# Side-chain changes in a minibinder against a gastropod AP-4 sigma-1-like subunit

The target, AP-4 complex subunit sigma-1-like from Gastropoda (possibly a single domain of it): MIKFFLIANRVGQLRVSRYFEKIDSLKRQHLESTIISHCLKRIDKQCTIFQLEDTVIIYRKYVNLYLIVGTTPDENELAVLELMHNFLETLDLYFKKVSELDIMFNLDRVYMILDEMLINGIVAQTTKDRILVPIQMFDSLE

The starting design, a minibinder of 92 residues: SLSQAEFFNLFKELLQMAEREIKQYLRDNPDATREEAFEFLKKALDRLLKEHGRSPAEAERRLGEDMEDTYEDLMEKYMYIHEQEMAAAANN

Here is the predicted structure of the unmutated complex.
């Protein structure tokens, strides 16, 4: 099960935060700070997977973005890496090469894409074109 | 003083202007290096900020990112778009 999905920048600022389980806001802030700090220290030299208590952290760098996924220990790590890949490709398709600015200025669309892909921490859709149909339909109403 | 939301809306409009300028630059200068295109983009966005009473330093504070990282991200995006447009034109 996927517990949360985070996106941070190179200096550790959180841009996206989506939780699929309940967490106290103070514990959430501490968790985010700890995970992001750990990921930034490891980025160029280490395996992209580590465990923090009962959570497996899977992260990857994409340009100036850091995608960070927390899962239960029984989750398939290769499936999560594929999900992260599919998410990035969907963002690149939608934004024509996604940048941090695209995320900052279109946070609602980023959450819509993520919520088409994940329902209650479980993968619901991975096909880029199908993921984008509801978002593109919503865009046409504006 | 501008609110954060007002600054972001202005910056989005300046990005649209800068995008039009870099696209035209790349069409007019097919032999331009990535470094030359990057310097053009940087100068264009800095000029657009200044013309609207803003600065790269203010943008850096409000975006929470080094402006050089912003320029690099934008340059990668605009080079990608340019390559897609060139590929489409070649297929027609």
């Amino acid at each position: 099960m996927i517990k949360f999905f985070l996106i941070a920048n190179r200096v550790g600022q959180l841009r996206v935060s989506r939780y699929f389980e309940k967490i106290d806001s103070l514990k959430r802030q501490h968790l985010e700070s700890t995970i992001i700090s750990h990921c930034l220290k490891r980025i160029d030299k280490q395996c992209t997977i580590f465990q923090l208590e009962d959570t497996v952290i899977i992260y990857r760098k994409y340009v100036n973005l850091y995608l960070i996924v927390g899962t239960t220990p029984d989750e398939n790590e290769l499936a999560v890496l594929e999900l992260m890949h599919n998410f990035l490709e969907t963002l690149d398709l939608y934004f024509k090469k996604v940048s941090e600015l695209d995320i900052m200025f279109n946070l609602d669309r980023v959450y819509m894409i993520l919520d088409e892909m994940l329902i209650n921490g479980i993968v619901a859709q991975t096909t880029k074109d199908r993921i984008l149909v509801p978002i593109q339909m919503f865009d046409s109403l504006e | 003083s501008l609110s954060q939301a007002e600054f972001f809306n202005l910056f989005k409009e300046l990005l649209q202007m800068a995008e039009r300028e870099i696209k035209q630059y790349l069409r007019d200068n097919p032999d331009a290096t990535r470094e030359e295109a990057f310097e053009f983009l940087k100068k264009a966005l800095d000029r657009l900020l200044k013309e609207h009473g803003r600065s790269p330093a203010e943008a850096e504070r409000r975006l929470g990112e080094d402006m050089e990282d912003t320029y690099e991200d934008l340059m990668e995006k605009y080079m990608y778009i340019h390559e897609q447009e060139m590929a489409a034109a070649a297929n027609n």

The site on the target includes a hydrophobic patch on a helix, formed by Leu101, Met104 and Phe105, with acidic Glu100 and Asp102 alongside. Just before it in the chain come Phe95 and a loop bearing Lys96 and Lys97. The target also offers Asn9 and Arg15 on strands, and Arg10 and Asn64 on loops. The binder meets this surface with helix 1, the end of helix 3, the following loop and helix 4.

Every structure and every shift in binding here is computed, and none has been checked by measurement. Each variant makes one change to the working design, meaning the best design so far, and is compared with it.

## Aspartate 69 to tyrosine

If you change aspartate 69 to tyrosine, predicted binding stays about the same. On binder helix 4, Asp69 forms a salt bridge with target Arg10 and rests against target Asn64. The tyrosine lies against Arg10, and binder Asp73 takes over the salt bridge, which may compensate.

Elsewhere, binder Leu63 leaves target Met104, and hydrogen bonds are lost from binder Gly64 to target Asn9 and from binder Lys77 to the backbone of target Lys96. The change is not kept.

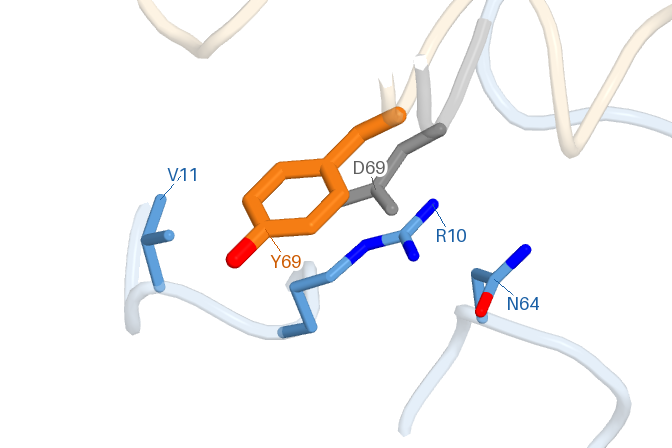
Aspartate 69 to tyrosine, with the old side chain in gray, the new one in orange, and target Arg10, Val11 and Asn64 in blue. Each close-up shows one of several predicted models, with close polar atoms joined by dashes; the text goes by what most predictions agree on, which may be fewer bonds.

## Aspartate 73 to threonine

The complex with the aspartate 73 to threonine variant is predicted to be far less tight than with the working design. Asp73, on binder helix 4, hydrogen bonds to target Asn64 while sitting near the like charge of target Glu100. The variant cannot be placed reliably on the target, so its contacts are unknown. A plausible reading is that the aspartate's hydrogen bond is worth more than relief from the repulsion. Asp73 stays.

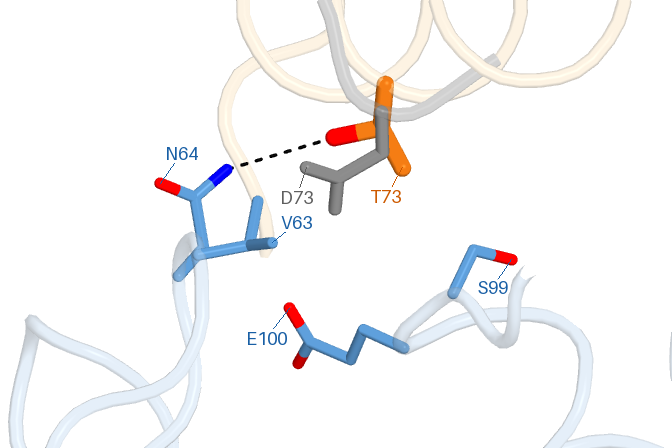
Aspartate 73 to threonine, with target Val63, Asn64, Ser99 and Glu100.

## Aspartate 73 to tyrosine

Predicted affinity after changing aspartate 73 to tyrosine is greatly reduced. Again no dependable bound structure emerges. Since a small branched residue and a large aromatic one both fare badly, size alone is an unlikely cause. Both remove the carboxylate that bonds to target Asn64, which suggests that this group matters. The working design keeps its aspartate.

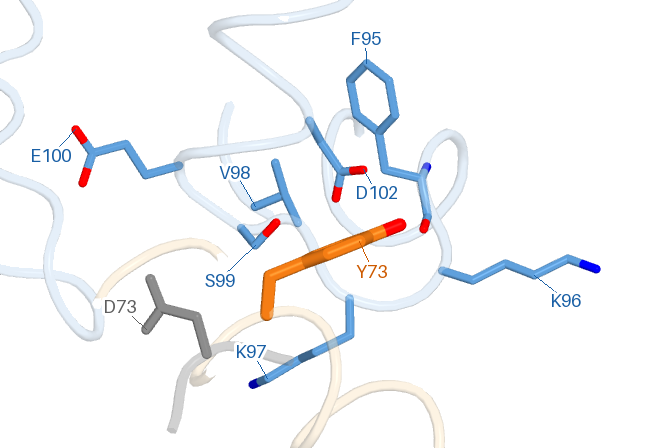
Aspartate 73 to tyrosine, with the variant laid onto the earlier design's pose beside target Phe95 through Glu100 and Asp102.

## Leucine 15 to phenylalanine

If leucine 15 is changed to phenylalanine, the binder is expected to hold the target less strongly. From binder helix 1, either side chain touches target Leu101 and Phe105. The losses appear elsewhere: binder Leu63 parts from target Leu101, and binder Lys77 loses its hydrogen bonds to the backbone of target Lys96 and Lys97. The ring may need more room than is available, disturbing how the other helices sit. The variant is set aside.

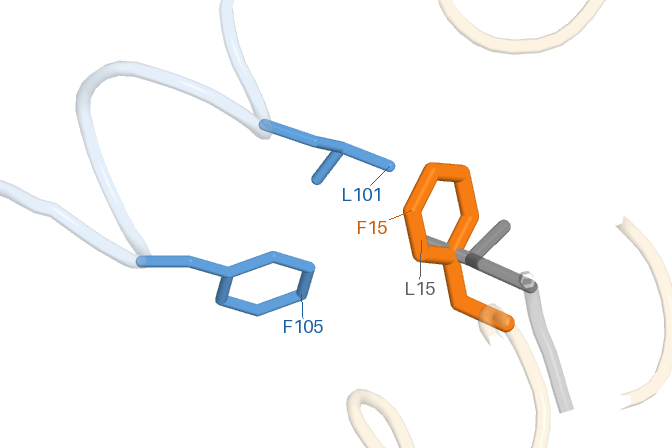
Leucine 15 to phenylalanine, with target Leu101 and Phe105.

## Tyrosine 80 to glycine

We try tyrosine 80 to glycine, and modelled binding drops sharply. Tyr80 on binder helix 4 lies against target Lys96 and Lys97, whose long aliphatic stems make a good surface for an aromatic ring. Glycine removes the ring and also tends to destabilize helices. Either effect could contribute, and with no trustworthy placement for the variant we cannot separate them. Tyr80 is retained.

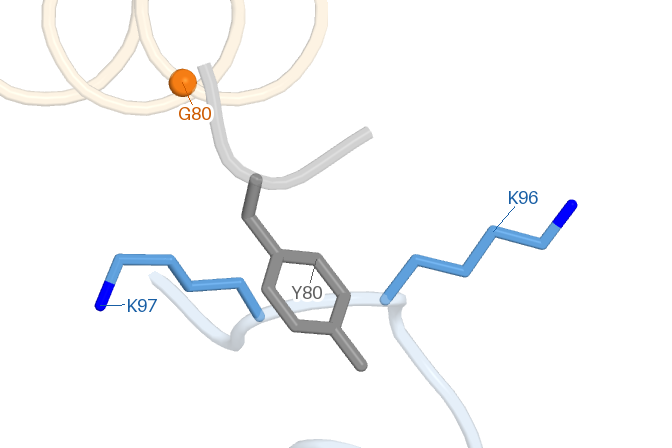
Tyrosine 80 to glycine, with target Lys96 and Lys97.

## Lysine 77 to tryptophan

If you change lysine 77 to tryptophan, predicted binding goes down a long way. Lys77 reaches from binder helix 4 to hydrogen bond with the backbone of target Phe95, Lys96 and Lys97, and forms a salt bridge with target Asp102. Backbone carbonyls and a carboxylate make a natural home for an ammonium group. A bulky, neutral indole probably cannot substitute, although the variant's bound arrangement is too uncertain to inspect. The lysine remains.

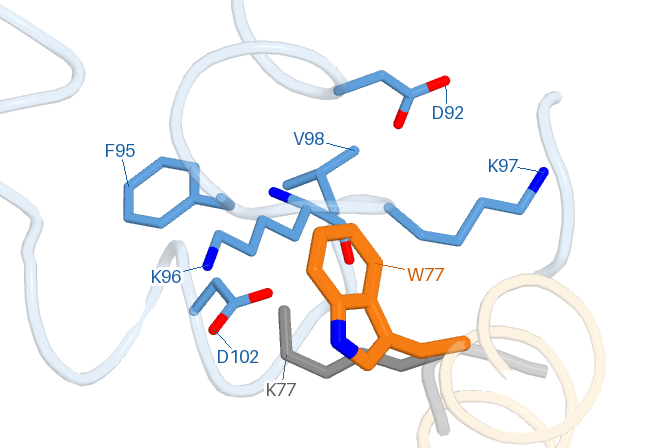
Lysine 77 to tryptophan, with the variant laid onto the earlier design's pose beside target Asp92, Phe95 through Val98, and Asp102.

## Glutamate 65 to leucine

The glutamate 65 to leucine variant is predicted to form a far tighter complex than the working design. In the binder loop before helix 4, Glu65 presses against target Glu100, bringing negative charges together. Leu65 still touches Glu100 and also reaches target Leu101 and Met104, while binder Leu63 gives up its contact with Leu101.

The gain likely has two sources: a repulsion is removed, and nonpolar surface is added against the hydrophobic patch. This variant alone cannot tell us which counts for more. It becomes the working design.

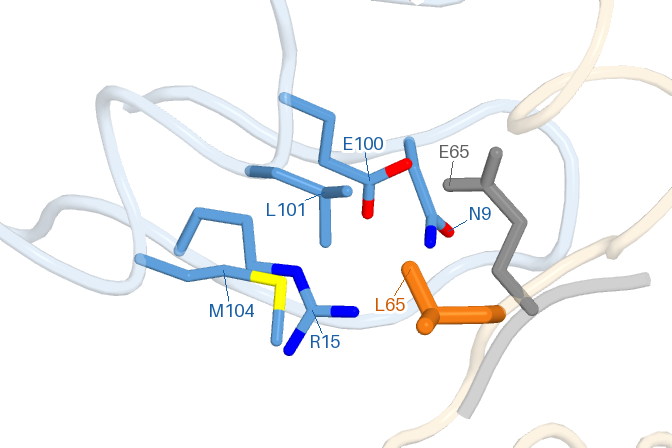
Glutamate 65 to leucine, with target Asn9, Arg15, Glu100, Leu101 and Met104.

## Aspartate 69 to tyrosine, alongside Leu65

Computed affinity after changing aspartate 69 to tyrosine in the new working design is essentially unchanged. The tyrosine replaces the salt bridge to target Arg10 with a hydrogen bond, and lies against both Arg10 and target Asn64. Arginine can pair with an acid or with a polar aromatic residue, and here the exchange seems about even. Asp69 is kept.

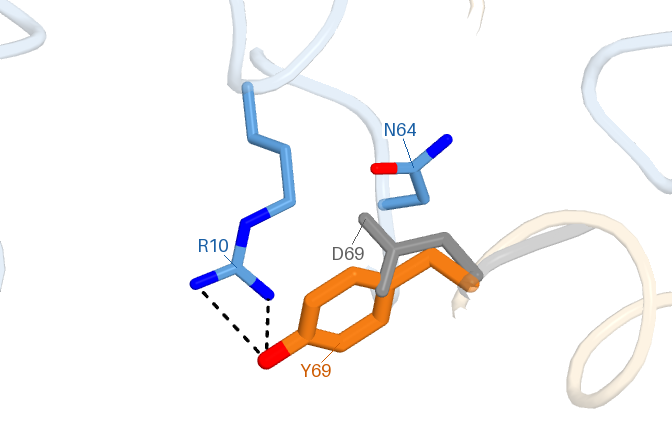
Aspartate 69 to tyrosine, with target Arg10 and Asn64.

## Phenylalanine 8 to histidine

If phenylalanine 8 is changed to histidine, the binder is expected to bind about as strongly as before. Phe8 on binder helix 1 touches target Met104 and Phe105, whereas the smaller, more polar histidine ring touches only Phe105. The contact with Met104 from this position therefore appears dispensable. The working design continues with Phe8.

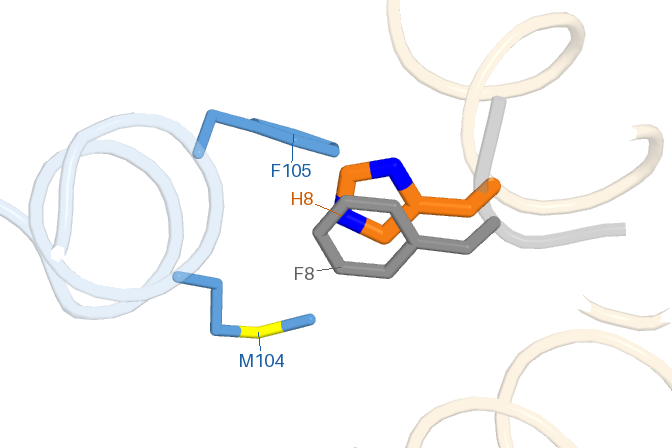
Phenylalanine 8 to histidine, with target Met104 and Phe105.

## Leucine 74 to tyrosine

We try leucine 74 to tyrosine, and modelled binding falls steeply. Leu74 on binder helix 4 sits against target Leu101, but the tyrosine only grazes it, and the binder shifts on the target. Binder Leu65 comes away from target Glu100 and Leu101, and binder Lys77 loses its hydrogen bond to the backbone of target Lys96. The long, rigid ring with its polar tip probably cannot fit where leucine does. Leu74 stays.

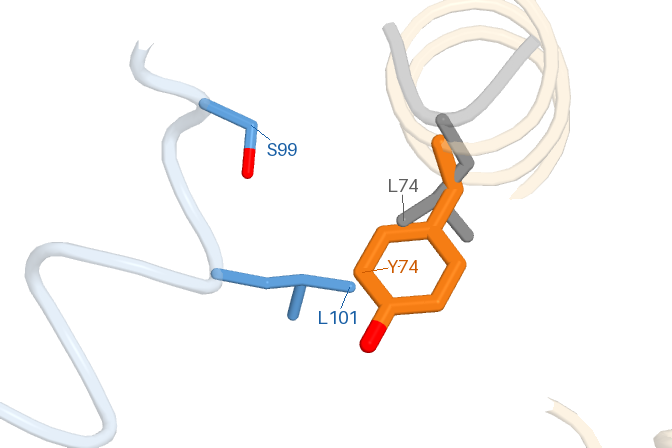
Leucine 74 to tyrosine, with target Ser99 and Leu101.

## Alanine 57 to glutamate

If you change alanine 57 to glutamate, predicted binding stays roughly where it is. Neither side chain, on binder helix 3, makes a lasting contact with the target. Both residues suit helices, and the added charge presumably has nothing on the target to act on. The change is not carried forward.

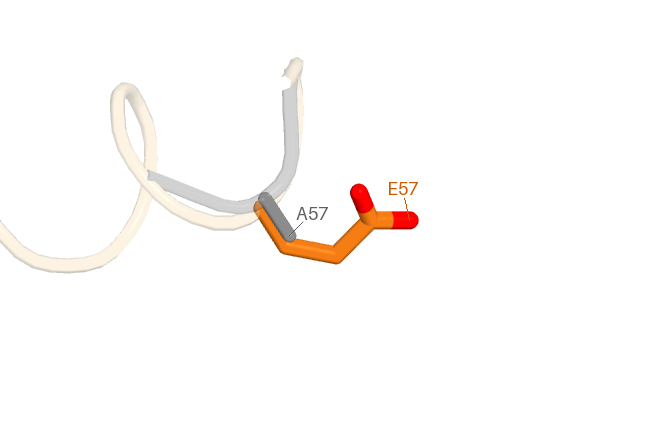
Alanine 57 to glutamate, with no target residue close enough to be drawn.

## Phenylalanine 11 to tryptophan

The complex with the phenylalanine 11 to tryptophan variant is predicted to be less tight. In the working design, Phe11 on helix 1 only brushes target Leu101 and Phe105. Tryptophan settles against Phe105 but no longer touches Leu101, and binder Leu65 loses contact with target Glu100. As at binder position 15, extra bulk on helix 1 may unsettle the fit elsewhere. Phe11 is retained.

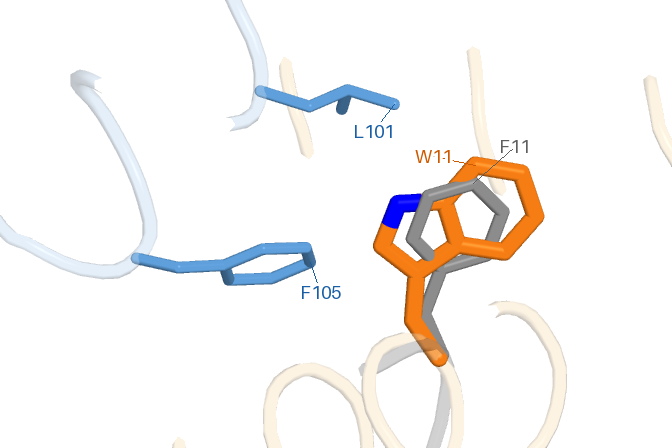
Phenylalanine 11 to tryptophan, with target Leu101 and Phe105.

## Glycine 64 to alanine

Predicted affinity after changing glycine 64 to alanine is about the same. In the working design, this loop residue hydrogen bonds through its backbone to target Asn9 and Arg15. Alanine preserves those bonds and adds a contact with target Gln13. There is apparently room for a methyl group, but no clear benefit from it, and Gly64 remains.

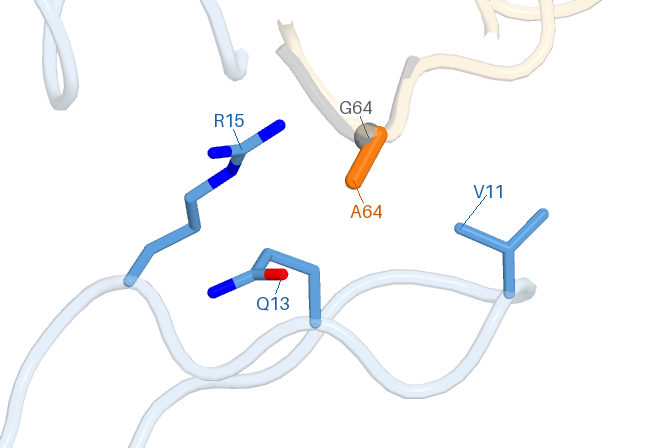
Glycine 64 to alanine, with target Val11, Gln13 and Arg15.

## Leucine 15 to valine

If leucine 15 is changed to valine, the binder is expected to hold the target more strongly. Valine touches target Leu101 and Phe105 just as leucine does, so the contacts alone do not explain the gain. The order of the predictions gives a clue: valine comes ahead of leucine, and leucine ahead of phenylalanine. A compact side chain may let helix 1 sit more comfortably on the patch. Val15 joins Leu65 in the working design.

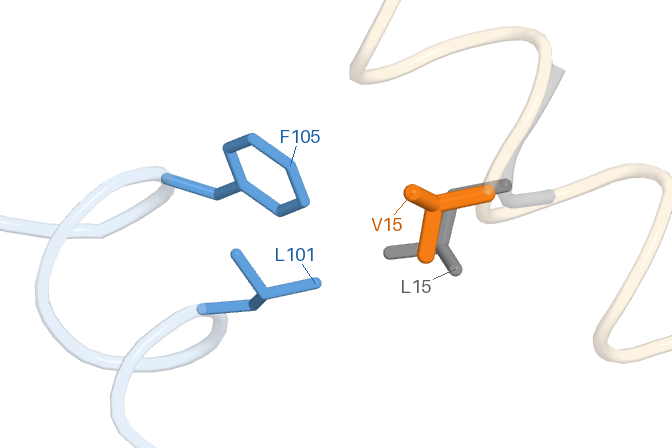
Leucine 15 to valine, with target Leu101 and Phe105.

## Aspartate 66 to serine

We try aspartate 66 to serine, and modelled binding holds about steady. Asp66 in the binder loop forms a salt bridge with target Arg10, which serine scarcely reaches. Binder Asp73 gains a contact with target Ser99, while binder Phe11 leaves target Leu101 and binder Leu65 leaves target Glu100 and Leu101.

Salt bridges exposed to water often contribute little, which may apply here. Why the lost nonpolar contacts carry no clear cost is not evident. Asp66 is kept.

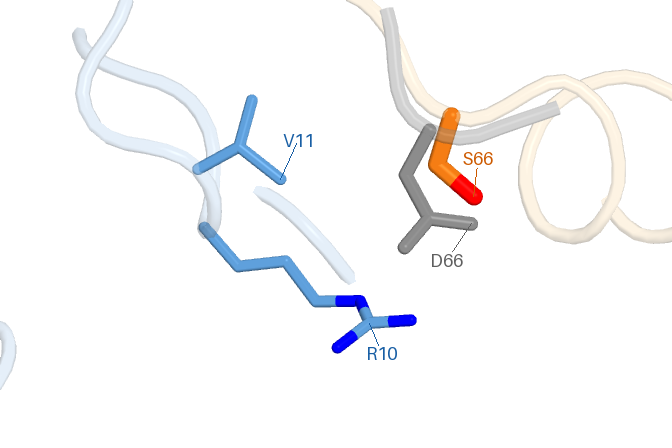
Aspartate 66 to serine, with target Arg10 and Val11.

## Glycine 64 to tryptophan

If you change glycine 64 to tryptophan, predicted binding goes down severely. The backbone hydrogen bonds to target Asn9 and Arg15 vanish, and the tryptophan finds no stable partner. Binder Leu63 also leaves target Met104, binder Leu65 leaves target Glu100, and binder Lys77 loses its bond to the backbone of target Lys96. Because alanine is tolerated, the likely problem is bulk that pushes the loop off the target. The variant is set aside.

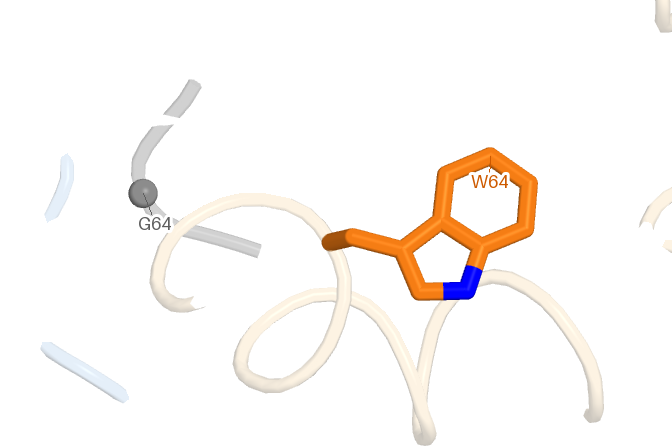
Glycine 64 to tryptophan, with the old binder laid onto the new pose and no target residue close enough to be drawn.

## Aspartate 69 to tryptophan

The aspartate 69 to tryptophan variant is predicted to bind about as tightly as the working design. The salt bridge to target Arg10 goes, and the indole spreads over target Arg10, Val63 and Asn64, while binder Leu65 loses touch with target Glu100. As with tyrosine, the ring's contacts may offset the missing charge. The working design keeps Asp69.

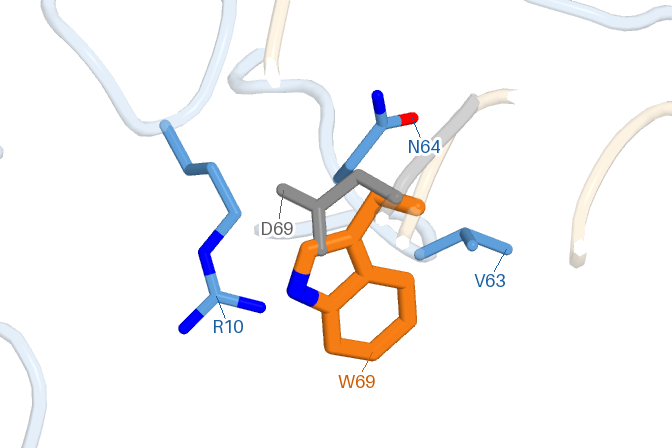
Aspartate 69 to tryptophan, with target Arg10, Val63 and Asn64.

## The final design: glutamate 65 to leucine and leucine 15 to valine

The best design of the series carries glutamate 65 to leucine and leucine 15 to valine. It is predicted to bind far better than the starting design, and its interface is modelled with confidence.

Its sequence: SLSQAEFFNLFKELVQMAEREIKQYLRDNPDATREEAFEFLKKALDRLLKEHGRSPAEAERRLGLDMEDTYEDLMEKYMYIHEQEMAAAANN

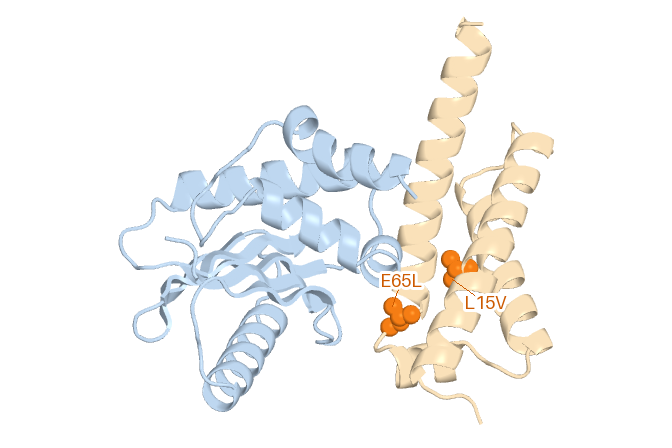
The whole final complex, with the target in pale blue, the binder in pale orange, and the changed side chains, Val15 and Leu65, as orange spheres.

## What this target wants from a binder

The predictions favor covering target Leu101, Met104 and Phe105 with nonpolar side chains of well-matched size. That means leucine at binder position 65, where an acid would face target Glu100, together with valine at 15, phenylalanine at 11 and leucine at 74. Larger aromatic replacements at 11, 15 and 74 all weaken predicted binding, most severely at 74.

On binder helix 4, they favor Lys77 for the target's backbone around Lys96 and for its Asp102, Asp73 for target Asn64, and Tyr80 against target Lys96 and Lys97. Every replacement tried at these positions brings a large predicted loss. Asp73 also shows that a nearby like charge is not reason enough to remove a residue that makes a hydrogen bond.

In the binder loop, the predictions favor glycine or alanine at 64, which keeps the backbone bonded to target Asn9 and Arg15, and they argue against a bulky residue there. Binder positions 8, 57, 66 and 69 accept the changes tried with little predicted effect, so they appear to offer the most freedom.